# A nanobody against human retroviral-like aspartic protease 1

The nanobody covers a patch of human retroviral-like aspartic protease 1 where helices, loops and a short strand present leucines, prolines, acidic side chains and exposed backbone.

Target sequence: SMGKGYYLKGKIGKVPVRFLVDSGAQVSVVHPNLWEEVTDGDLDTLQPFENVVKVANGAEMKILGVWDTAVSLGKLKLKAQFLVANASAEEAIIGTDVLQDHNAILDFEHRTCTLKGKKFRLLPVGGSLEDEFDLE

Starting nanobody: QVQLVESGGGLVQAGGSLRLSCAASGSTFRVFIMGWYRQAPGKQRELVAAINNIDNTVYGDFVKGRFTISRGNAKNTVYLQMNSLSVEDTAVYYCAAKVIDPDGRSGAYWGQGTQVTVSS

Folding the sequences together gives this model.
Amino acid sequence: SMGKGYYLKGKIGKVPVRFLVDSGAQVSVVHPNLWEEVTDGDLDTLQPFENVVKVANGAEMKILGVWDTAVSLGKLKLKAQFLVANASAEEAIIGTDVLQDHNAILDFEHRTCTLKGKKFRLLPVGGSLEDEFDLE
Amino acid sequence: QVQLVESGGGLVQAGGSLRLSCAASGSTFRVFIMGWYRQAPGKQRELVAAINNIDNTVYGDFVKGRFTISRGNAKNTVYLQMNSLSVEDTAVYYCAAKVIDPDGRSGAYWGQGTQVTVSS
């Protein structure tokens, strides 16, 4: 993926999460550490995943399973399916599968993501502190 | 019905090694993921390691490379090789598996646990 580096701040369960928004990624992914932190590693939370997924450099993504859960952005809760995989340094990546499922509107000019009529701030990777405002 | 039977626990000196085994048995079923958990007295149960049906693995942070999970040639068997053991590894170790039965239902099953005691 060659997507831009913008984050949404949210939660899964009670765990604060910084979601990298990657409109160039077709799948959404969480690091196994995040899955374990939220679920205590409960295997019943994972469904089988039998397909091969390759990352941009051609390497296979090593997927433990599919995790059906909910993302909280402020008071908004969204259903999401994440592949649990150690595919990047990012804790969590939201790809087009989740963005499309929830009809997300990404406005990079104003640095907002609109979901269910609510606007949330997109936080730039490595941006200045003055760009870090919460929108709800 | 699926049963998980652990073996290989026991008493070992600090710095030593143990290999735990777990076999799933019962009617026809397919194993998706197997894992090892541990629980010390007064503590919450925590994930040690898990491995799925294509041998992708995860480990708890406390493992720090000392333990290795693997599957046997039979896909219903899992091992945990534990090296460089310390007193903090003393716990009951439980095997768990997520399976699907012939009717397409999935579920998680737990073994009875095996005691690992590490002496200094």
């Amino acid at each position: 993926s060659m997507g831009k580096g913008y984050y949404l701040k949210g939660k899964i369960g009670k765990v604060p999460v910084r979601f990298l928004v990657d409109s160039g990624a077709q799948v959404s992914v969480v690091h196994p550490n995040l899955w374990e932190e939220v679920t205590d590693g409960d295997l019943d939370t994972l469904q089988p995943f039998e397909n091969v997924v390759k990352v941009a450099n051609g390497a296979e993504m090593k997927i433990l399973g599919v995790w059906d859960t909910a993302v909280s952005l402020g008071k908004l809760k969204l259903k999401a399916q994440f592949l649990v995989a150690n595919a990047s340094a990012e804790e969590a990546i939201i790809g087009t599968d989740v963005l499309q499922d929830h009809n997300a509107i990404l406005d990079f000019e104003h640095r907002t993501c609109t979901l269910k009529g609510k606007k949330f701030r997109l936080l730039p990777v490595g941006g200045s502190l003055e760009d870090e405002f919460d929108l709800e | 019905q699926v049963q998980l039977v652990e073996s290989g626990g026991g008493l070992v000196q600090a710095g030593g090694s143990l290999r735990l085994s777990c076999a799933a048995s019962g009617s026809t079923f397919r194993v998706f993921i197997m894992g090892w958990y541990r629980q010390a007295p007064g503590k919450q149960r925590e994930l040690v390691a898990a491995i799925n049906n294509i041998d992708n693995t995860v480990y708890g942070d406390f493992v720090k490379g000392r333990f290795t999970i693997s599957r046997g040639n039979a896909k219903n068997t899992v091992y945990l090789q534990m090296n460089s053991l310390s007193v903090e590894d003393t716990a009951v170790y439980y095997c768990a598996a997520k399976v699907i039965d012939p009717d397409g239902r999935s579920g998680a099953y737990w073994g009875q646990g095996t005691q690992v005691t590490v002496s200094s």

All structures and binding changes here come from computer modelling, not measurement. Numbering runs sequentially along each chain, without an antibody scheme, and residues belong to the binder unless marked as the target's. Each variant is compared with the baseline, the best design so far.

## Variant 1: Thr28Asp/Asn53Asp

Problem: Neither Thr28 in CDR1 nor Asn53 in CDR2 steadily touches the target. What happens when both become acidic?

Solution: Predicted affinity holds level, so the baseline stays. The binder shifts, but neither aspartate finds a partner.

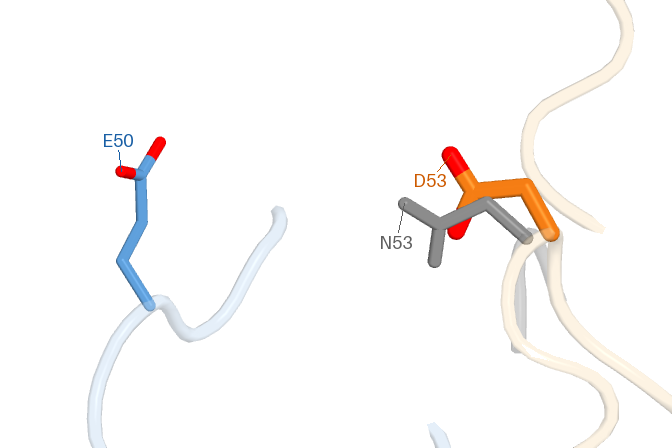
Asn53Asp near target Glu50, with the old side chain gray, the new one orange and target residues blue. Only one of the repeated predictions is pictured each time, with dashes for its possible hydrogen bonds; the discussion ignores those that don't recur across predictions.

## Variant 2: Ser106Leu

Problem: Ser106 in CDR3 has no lasting target contact. How does a hydrophobic leucine fare?

Solution: Computed binding goes down sharply. Leu106 meets target Pro48 and the binder moves, bringing Tyr37 against target Leu43 and Asp61 against target Asn33. These added contacts leave the loss unexplained.

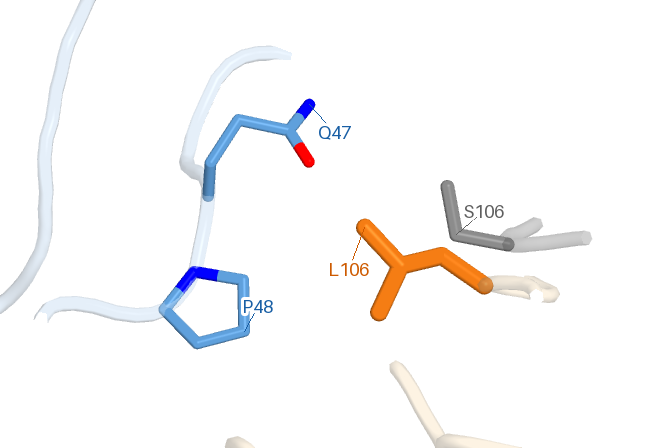
Ser106Leu beside target Gln47 and Pro48.

## Variant 3: Ile33Phe

Problem: Ile33 in CDR1 rests against target Leu43. What does an aromatic ring do here?

Solution: The mutation is predicted to impair binding severely. No reliable pose emerges, so the new contacts are unknown. The ring may be too bulky for this space.

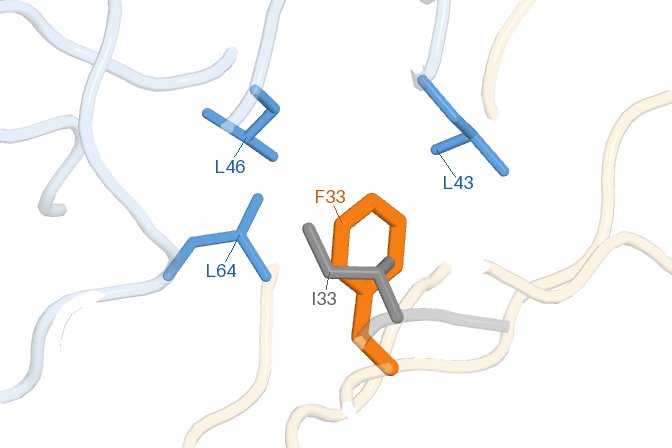
Ile33Phe with target Leu43, Leu46 and Leu64.

## Variant 4: Arg105Ser

Problem: Arg105 in CDR3 has no stable target partner. Does removing its charge matter?

Solution: Predicted affinity barely moves, and serine is equally unengaged. A shift brings Ala50 to target Leu64 and Ile100 to target Pro48, without evident benefit.

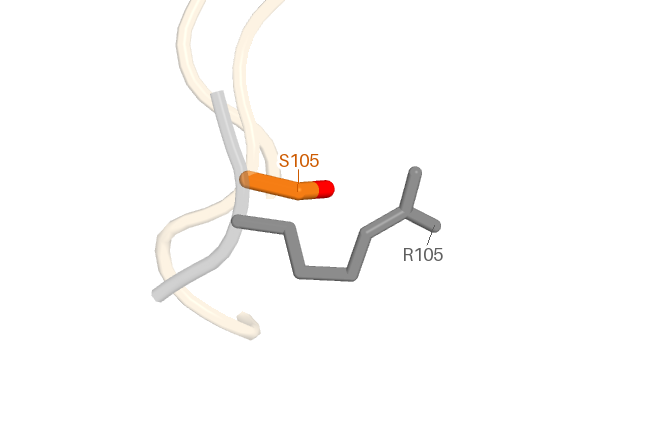
Arg105Ser, with no target residue close enough to show.

## Variant 5: Thr28Asp

Problem: Thr28 lies off the interface. What does aspartate do there on its own?

Solution: Predicted affinity rises, and Thr28Asp enters the baseline. Asp28 makes no steady contact, but in the shifted pose Arg45 hydrogen-bonds to the backbone of target Asp40, Ala50 meets target Leu64, and Val58 meets target Ala85. The effect seems indirect, and Asn53Asp may have cancelled it earlier.

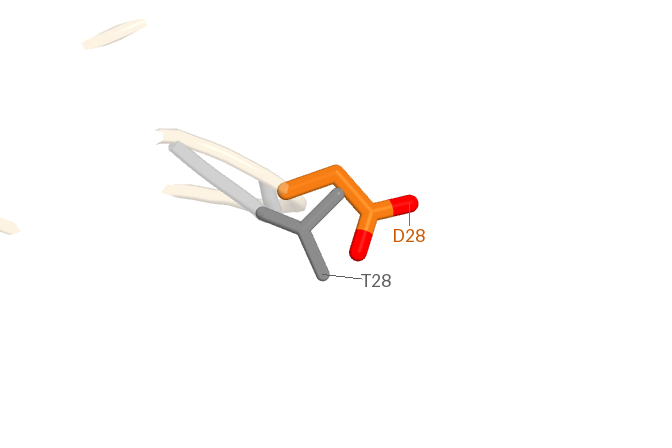
Thr28Asp, with the old binder overlaid on the new pose and no target residue nearby.

## Variant 6: Ala108Tyr

Problem: Ala108 in CDR3 only grazes target Asp42 and Asp44. What follows from a much larger side chain?

Solution: The mutation is expected to enhance affinity and joins the baseline. Tyr108 lies against target Leu43 and Asp44, plausibly covering surface that alanine cannot reach. As the pose adjusts, Tyr37 gains packing and a backbone hydrogen bond with target Leu43, while some contacts, including the Arg45 hydrogen bond, disappear.

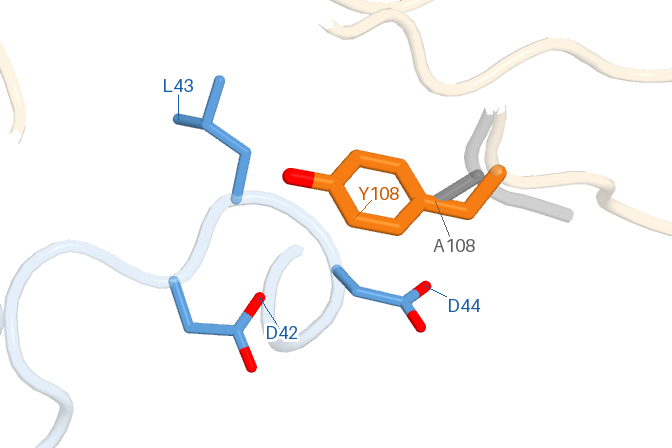
Ala108Tyr by target Asp42, Leu43 and Asp44, with the old binder overlaid on the new pose.

## Variant 7: Val58Phe/Asp101Tyr

Problem: Val58 in CDR2 touches target Leu64, while Asp101 in CDR3 has no steady partner. What if both become aromatic?

Solution: Computed binding goes up, and both mutations are carried forward. Phe58 spans target Pro32, Glu36 and Leu64, whereas Tyr101 stays unengaged. Broader packing or less negative charge facing an acidic patch could be responsible, but neither mutation is isolated.

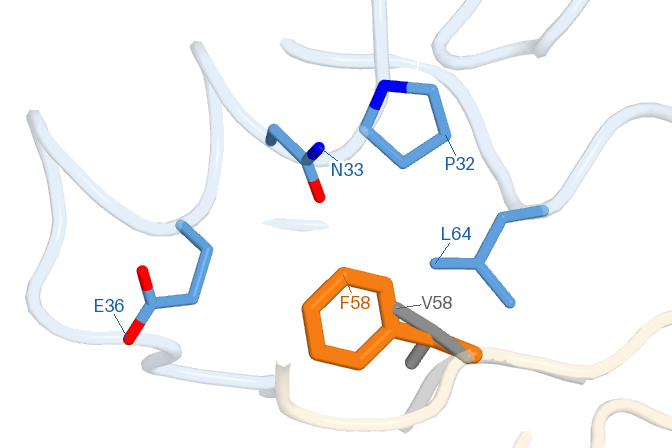
Val58Phe among target Pro32, Asn33, Glu36 and Leu64.

## Variant 8: Tyr108Leu

Problem: Tyr108 covers target Leu43 and Asp44. How does an aliphatic side chain compare?

Solution: Predicted binding is about the same. Leu108 retains only the contact with target Asp44, suggesting that the ring is dispensable.

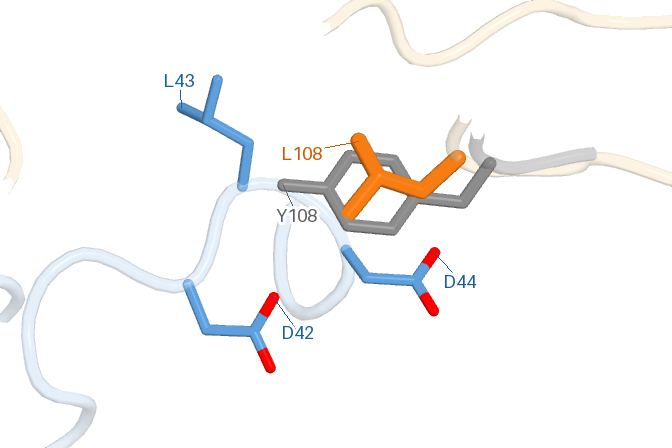
Tyr108Leu beside target Asp42, Leu43 and Asp44.

## Variant 9: Ile33Phe

Problem: Ile33 now touches target Leu43 and Leu64. How does phenylalanine fare in this baseline?

Solution: Predicted affinity falls steeply. Phe33 additionally reaches target Leu46, but Tyr37 loses its packing against target Gly41, and Tyr108 leaves target Leu43. The ring probably crowds its neighbours out of place.

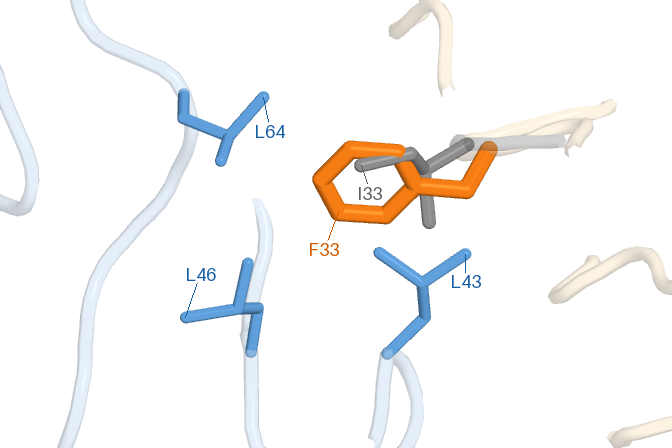
Ile33Phe among target Leu43, Leu46 and Leu64.

## Variant 10: Thr57Tyr

Problem: Thr57 in CDR2 brushes target Leu64. What does tyrosine's longer reach change?

Solution: Computed binding stays level. Tyr57 is just as marginal, so its bulk probably points away from the target.

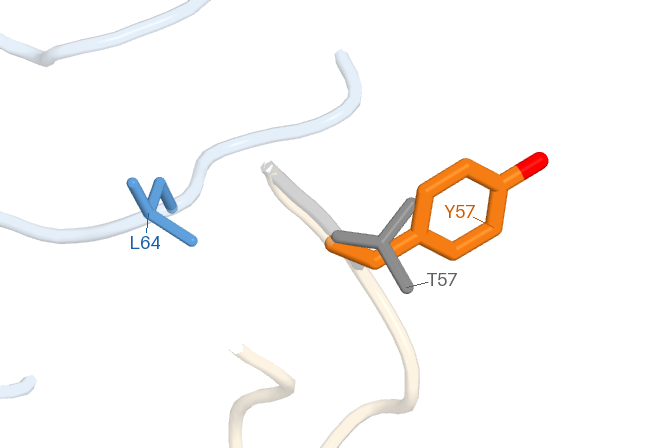
Thr57Tyr near target Leu64.

## Variant 11: Asn52Met

Problem: Asn52 in CDR2 hydrogen-bonds to the backbone of target Ile63 and Leu64. What does methionine do beside these hydrophobic residues?

Solution: It is expected to reduce affinity. Met52 scarcely touches them, and nearby Asn56 and Phe58 lose some packing. The likely cause is that methionine cannot replace the amide's hydrogen bonds.

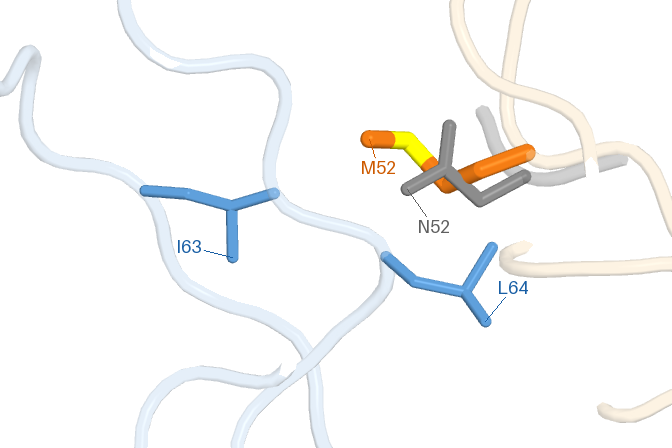
Asn52Met beside target Ile63 and Leu64.

## Variant 12: Phe32Glu

Problem: Phe32 in CDR1 lies along target Leu46, Gln47 and Pro48. What if a charged side chain replaces it?

Solution: Little change in affinity is predicted. Glu32 touches only target Pro48, which Ile100 no longer reaches, so this packing appears to contribute little.

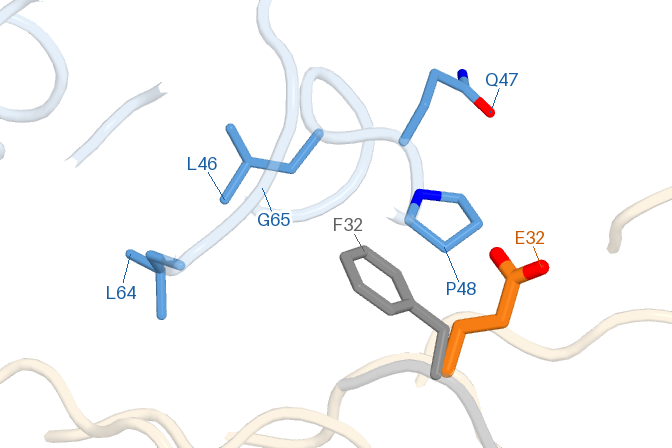
Phe32Glu with target Leu46, Gln47, Pro48, Leu64 and Gly65.

## Variant 13: Met34Trp/Phe58Asn

Problem: Met34 in CDR1 skims target Leu43, and Phe58 contacts target Pro32, Glu36 and Leu64. What comes of enlarging one and shrinking the other?

Solution: Predicted affinity is essentially unchanged. Trp34 remains peripheral, Asn58 keeps only target Leu64, and Leu47 picks up target Glu36. Either the ring at 58 is unnecessary or the changes offset each other.

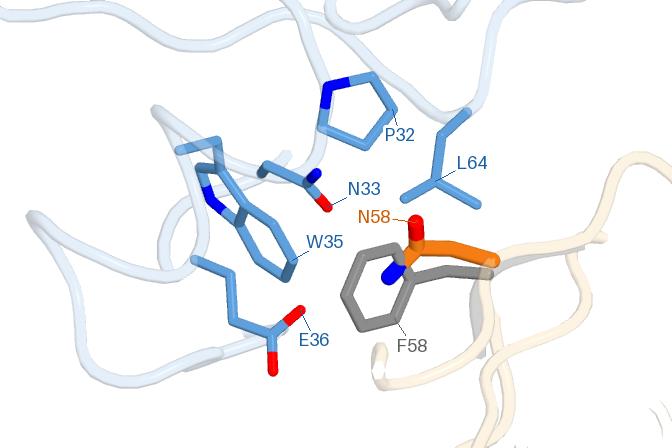
Phe58Asn among target Pro32, Asn33, Trp35, Glu36 and Leu64.

## Variant 14: Tyr108Phe

Problem: Tyr108 sits against target Leu43 and Asp44. Does its hydroxyl matter?

Solution: Computed binding holds steady. Phe108 keeps the same partners, so the hydroxyl seems to add little.

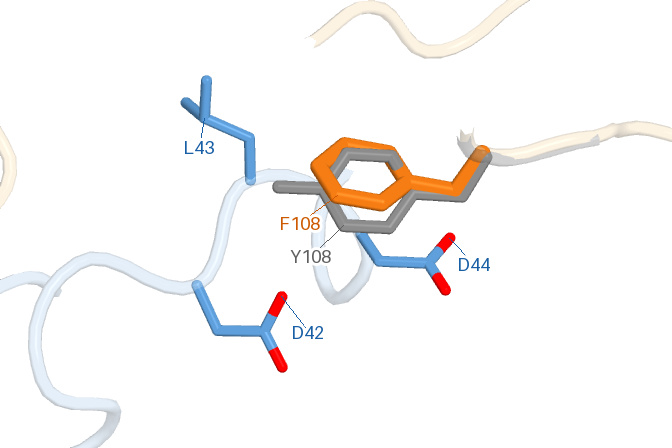
Tyr108Phe beside target Asp42, Leu43 and Asp44.

## Variant 15: Thr57Ser

Problem: Thr57 makes glancing contact with target Leu64. What does removing its methyl group do?

Solution: Binding is predicted to stay similar. Ser57 also just grazes that leucine, consistent with a tolerant edge position.

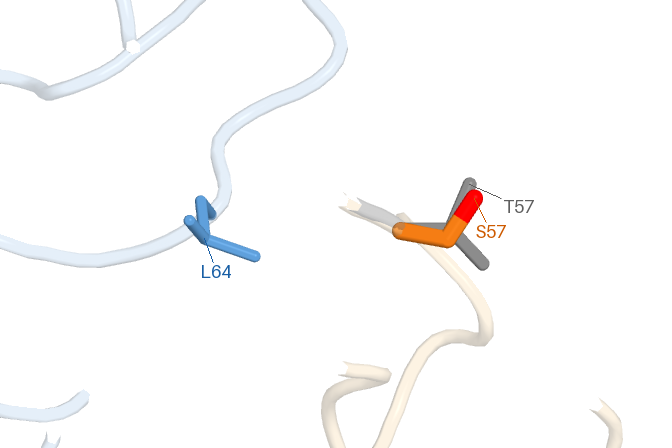
Thr57Ser near target Leu64.

## Variant 16: Phe58Tyr

Problem: Phe58 rests on target Pro32, Glu36 and Leu64. What does adding a hydroxyl do?

Solution: Predicted affinity stays where it was. Tyr58 touches the same residues and gains no hydrogen bond to the target.

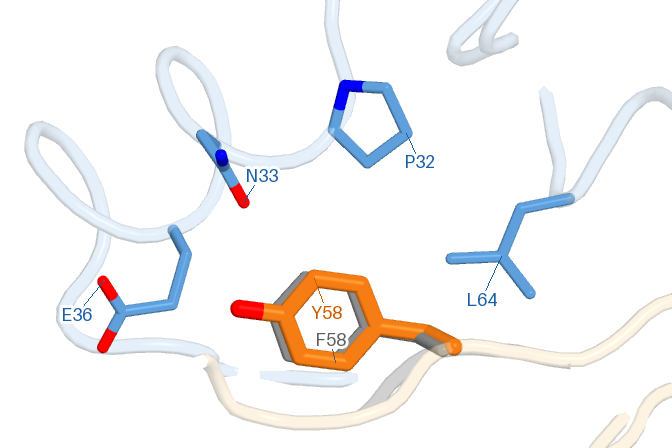
Phe58Tyr among target Pro32, Asn33, Glu36 and Leu64.

## Variant 17: Phe58Leu

Problem: How does leucine compare with Phe58's ring against target Pro32, Glu36 and Leu64?

Solution: Computed binding is comparable. Leu58 exchanges target Glu36 for target Trp35, suggesting that this surface accepts several shapes.

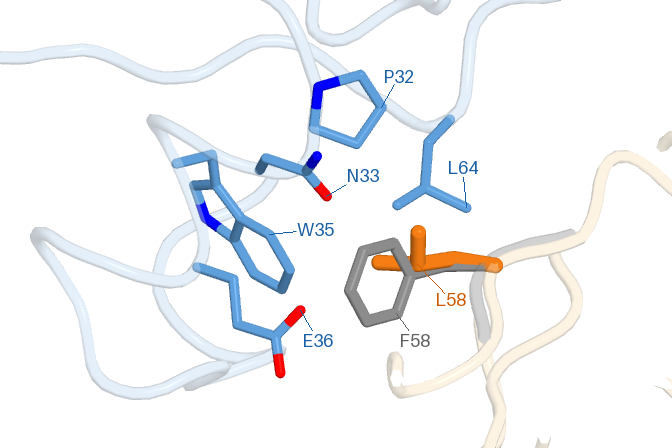
Phe58Leu among target Pro32, Asn33, Trp35, Glu36 and Leu64.

## Variant 18: Tyr101Leu/Tyr108Asp

Problem: Tyr101 has no steady contact, while Tyr108 meets target Leu43 and Asp44. What happens with leucine and aspartate in their places?

Solution: Affinity is expected to remain much the same. Leu101 is unengaged, and Asp108 still touches target Asp44, despite the like charges of target Asp42 and Asp44. The contacts do not explain why no net penalty appears.

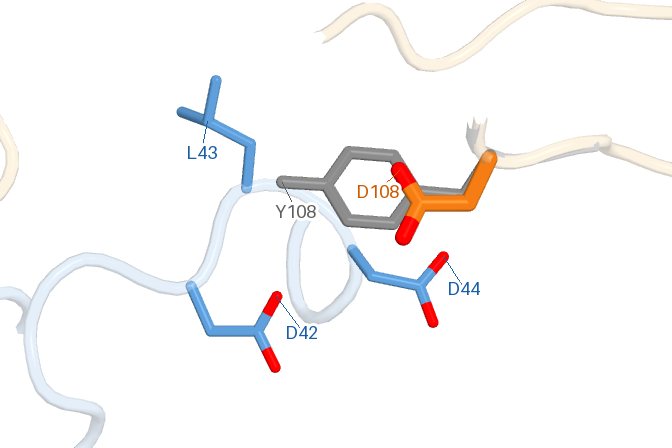
Tyr108Asp beside target Asp42, Leu43 and Asp44.

## Variant 19: Gly35Ile

Problem: Gly35 in CDR1 lies just within reach of target Leu43. What does a branched side chain do there?

Solution: It is predicted to impair binding greatly. Ile35 contacts target Leu43, but Tyr37 loses its backbone hydrogen bond there and its packing against target Gly41 and Leu43. Glycine probably leaves room for the target's leucine to settle in.

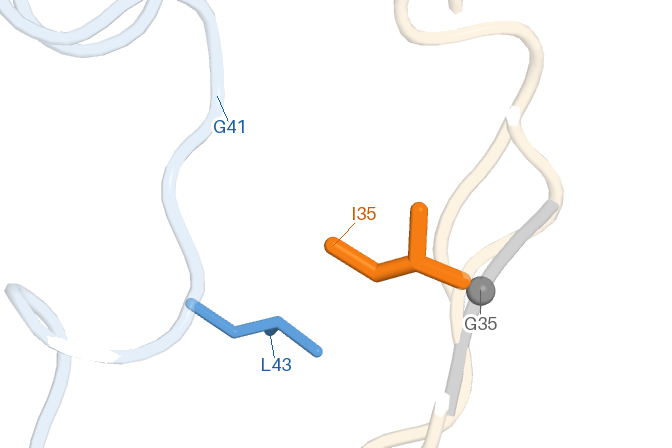
Gly35Ile beside target Gly41 and Leu43.

## The final design

The best design is variant 7, carrying Thr28Asp/Val58Phe/Asp101Tyr/Ala108Tyr. Its interface is modelled with confidence, and its predicted binding is far better than the start's.

Final sequence: QVQLVESGGGLVQAGGSLRLSCAASGSDFRVFIMGWYRQAPGKQRELVAAINNIDNTFYGDFVKGRFTISRGNAKNTVYLQMNSLSVEDTAVYYCAAKVIYPDGRSGYYWGQGTQVTVSS

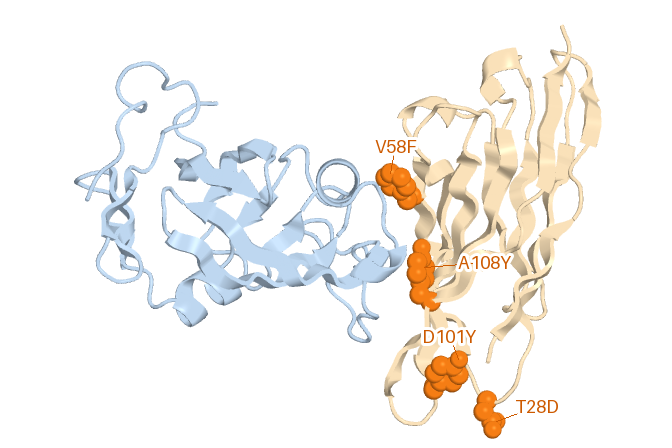
The final complex, with the target pale blue, the binder pale orange and the mutated side chains as orange spheres.

## What this target wants from a binder

The predictions favor a snug fit around target Leu43, supplied by Ile33, Tyr37, Leu47 and Ala50, with Gly35 leaving space. They also favor polar groups that meet the target's backbone, notably the Asn52 amide. Tyr37, Asn56 and Lys98 make such hydrogen bonds too, and Lys98 forms a salt bridge with target Asp44, though no mutation tests these residues.

At 108, the predictions favor more reach than alanine offers, with tyrosine, phenylalanine and leucine faring alike. Aspartate is favored at 28, apparently indirectly. Phe58 and Tyr101 help as a pair, yet both positions accept substitutes, as do 32 and 57.

The mutations to avoid are phenylalanine at 33, isoleucine at 35, methionine at 52 and leucine at 106. Most of these add contacts while lowering predicted affinity, so preserving the existing fit appears to matter more than touching extra surface.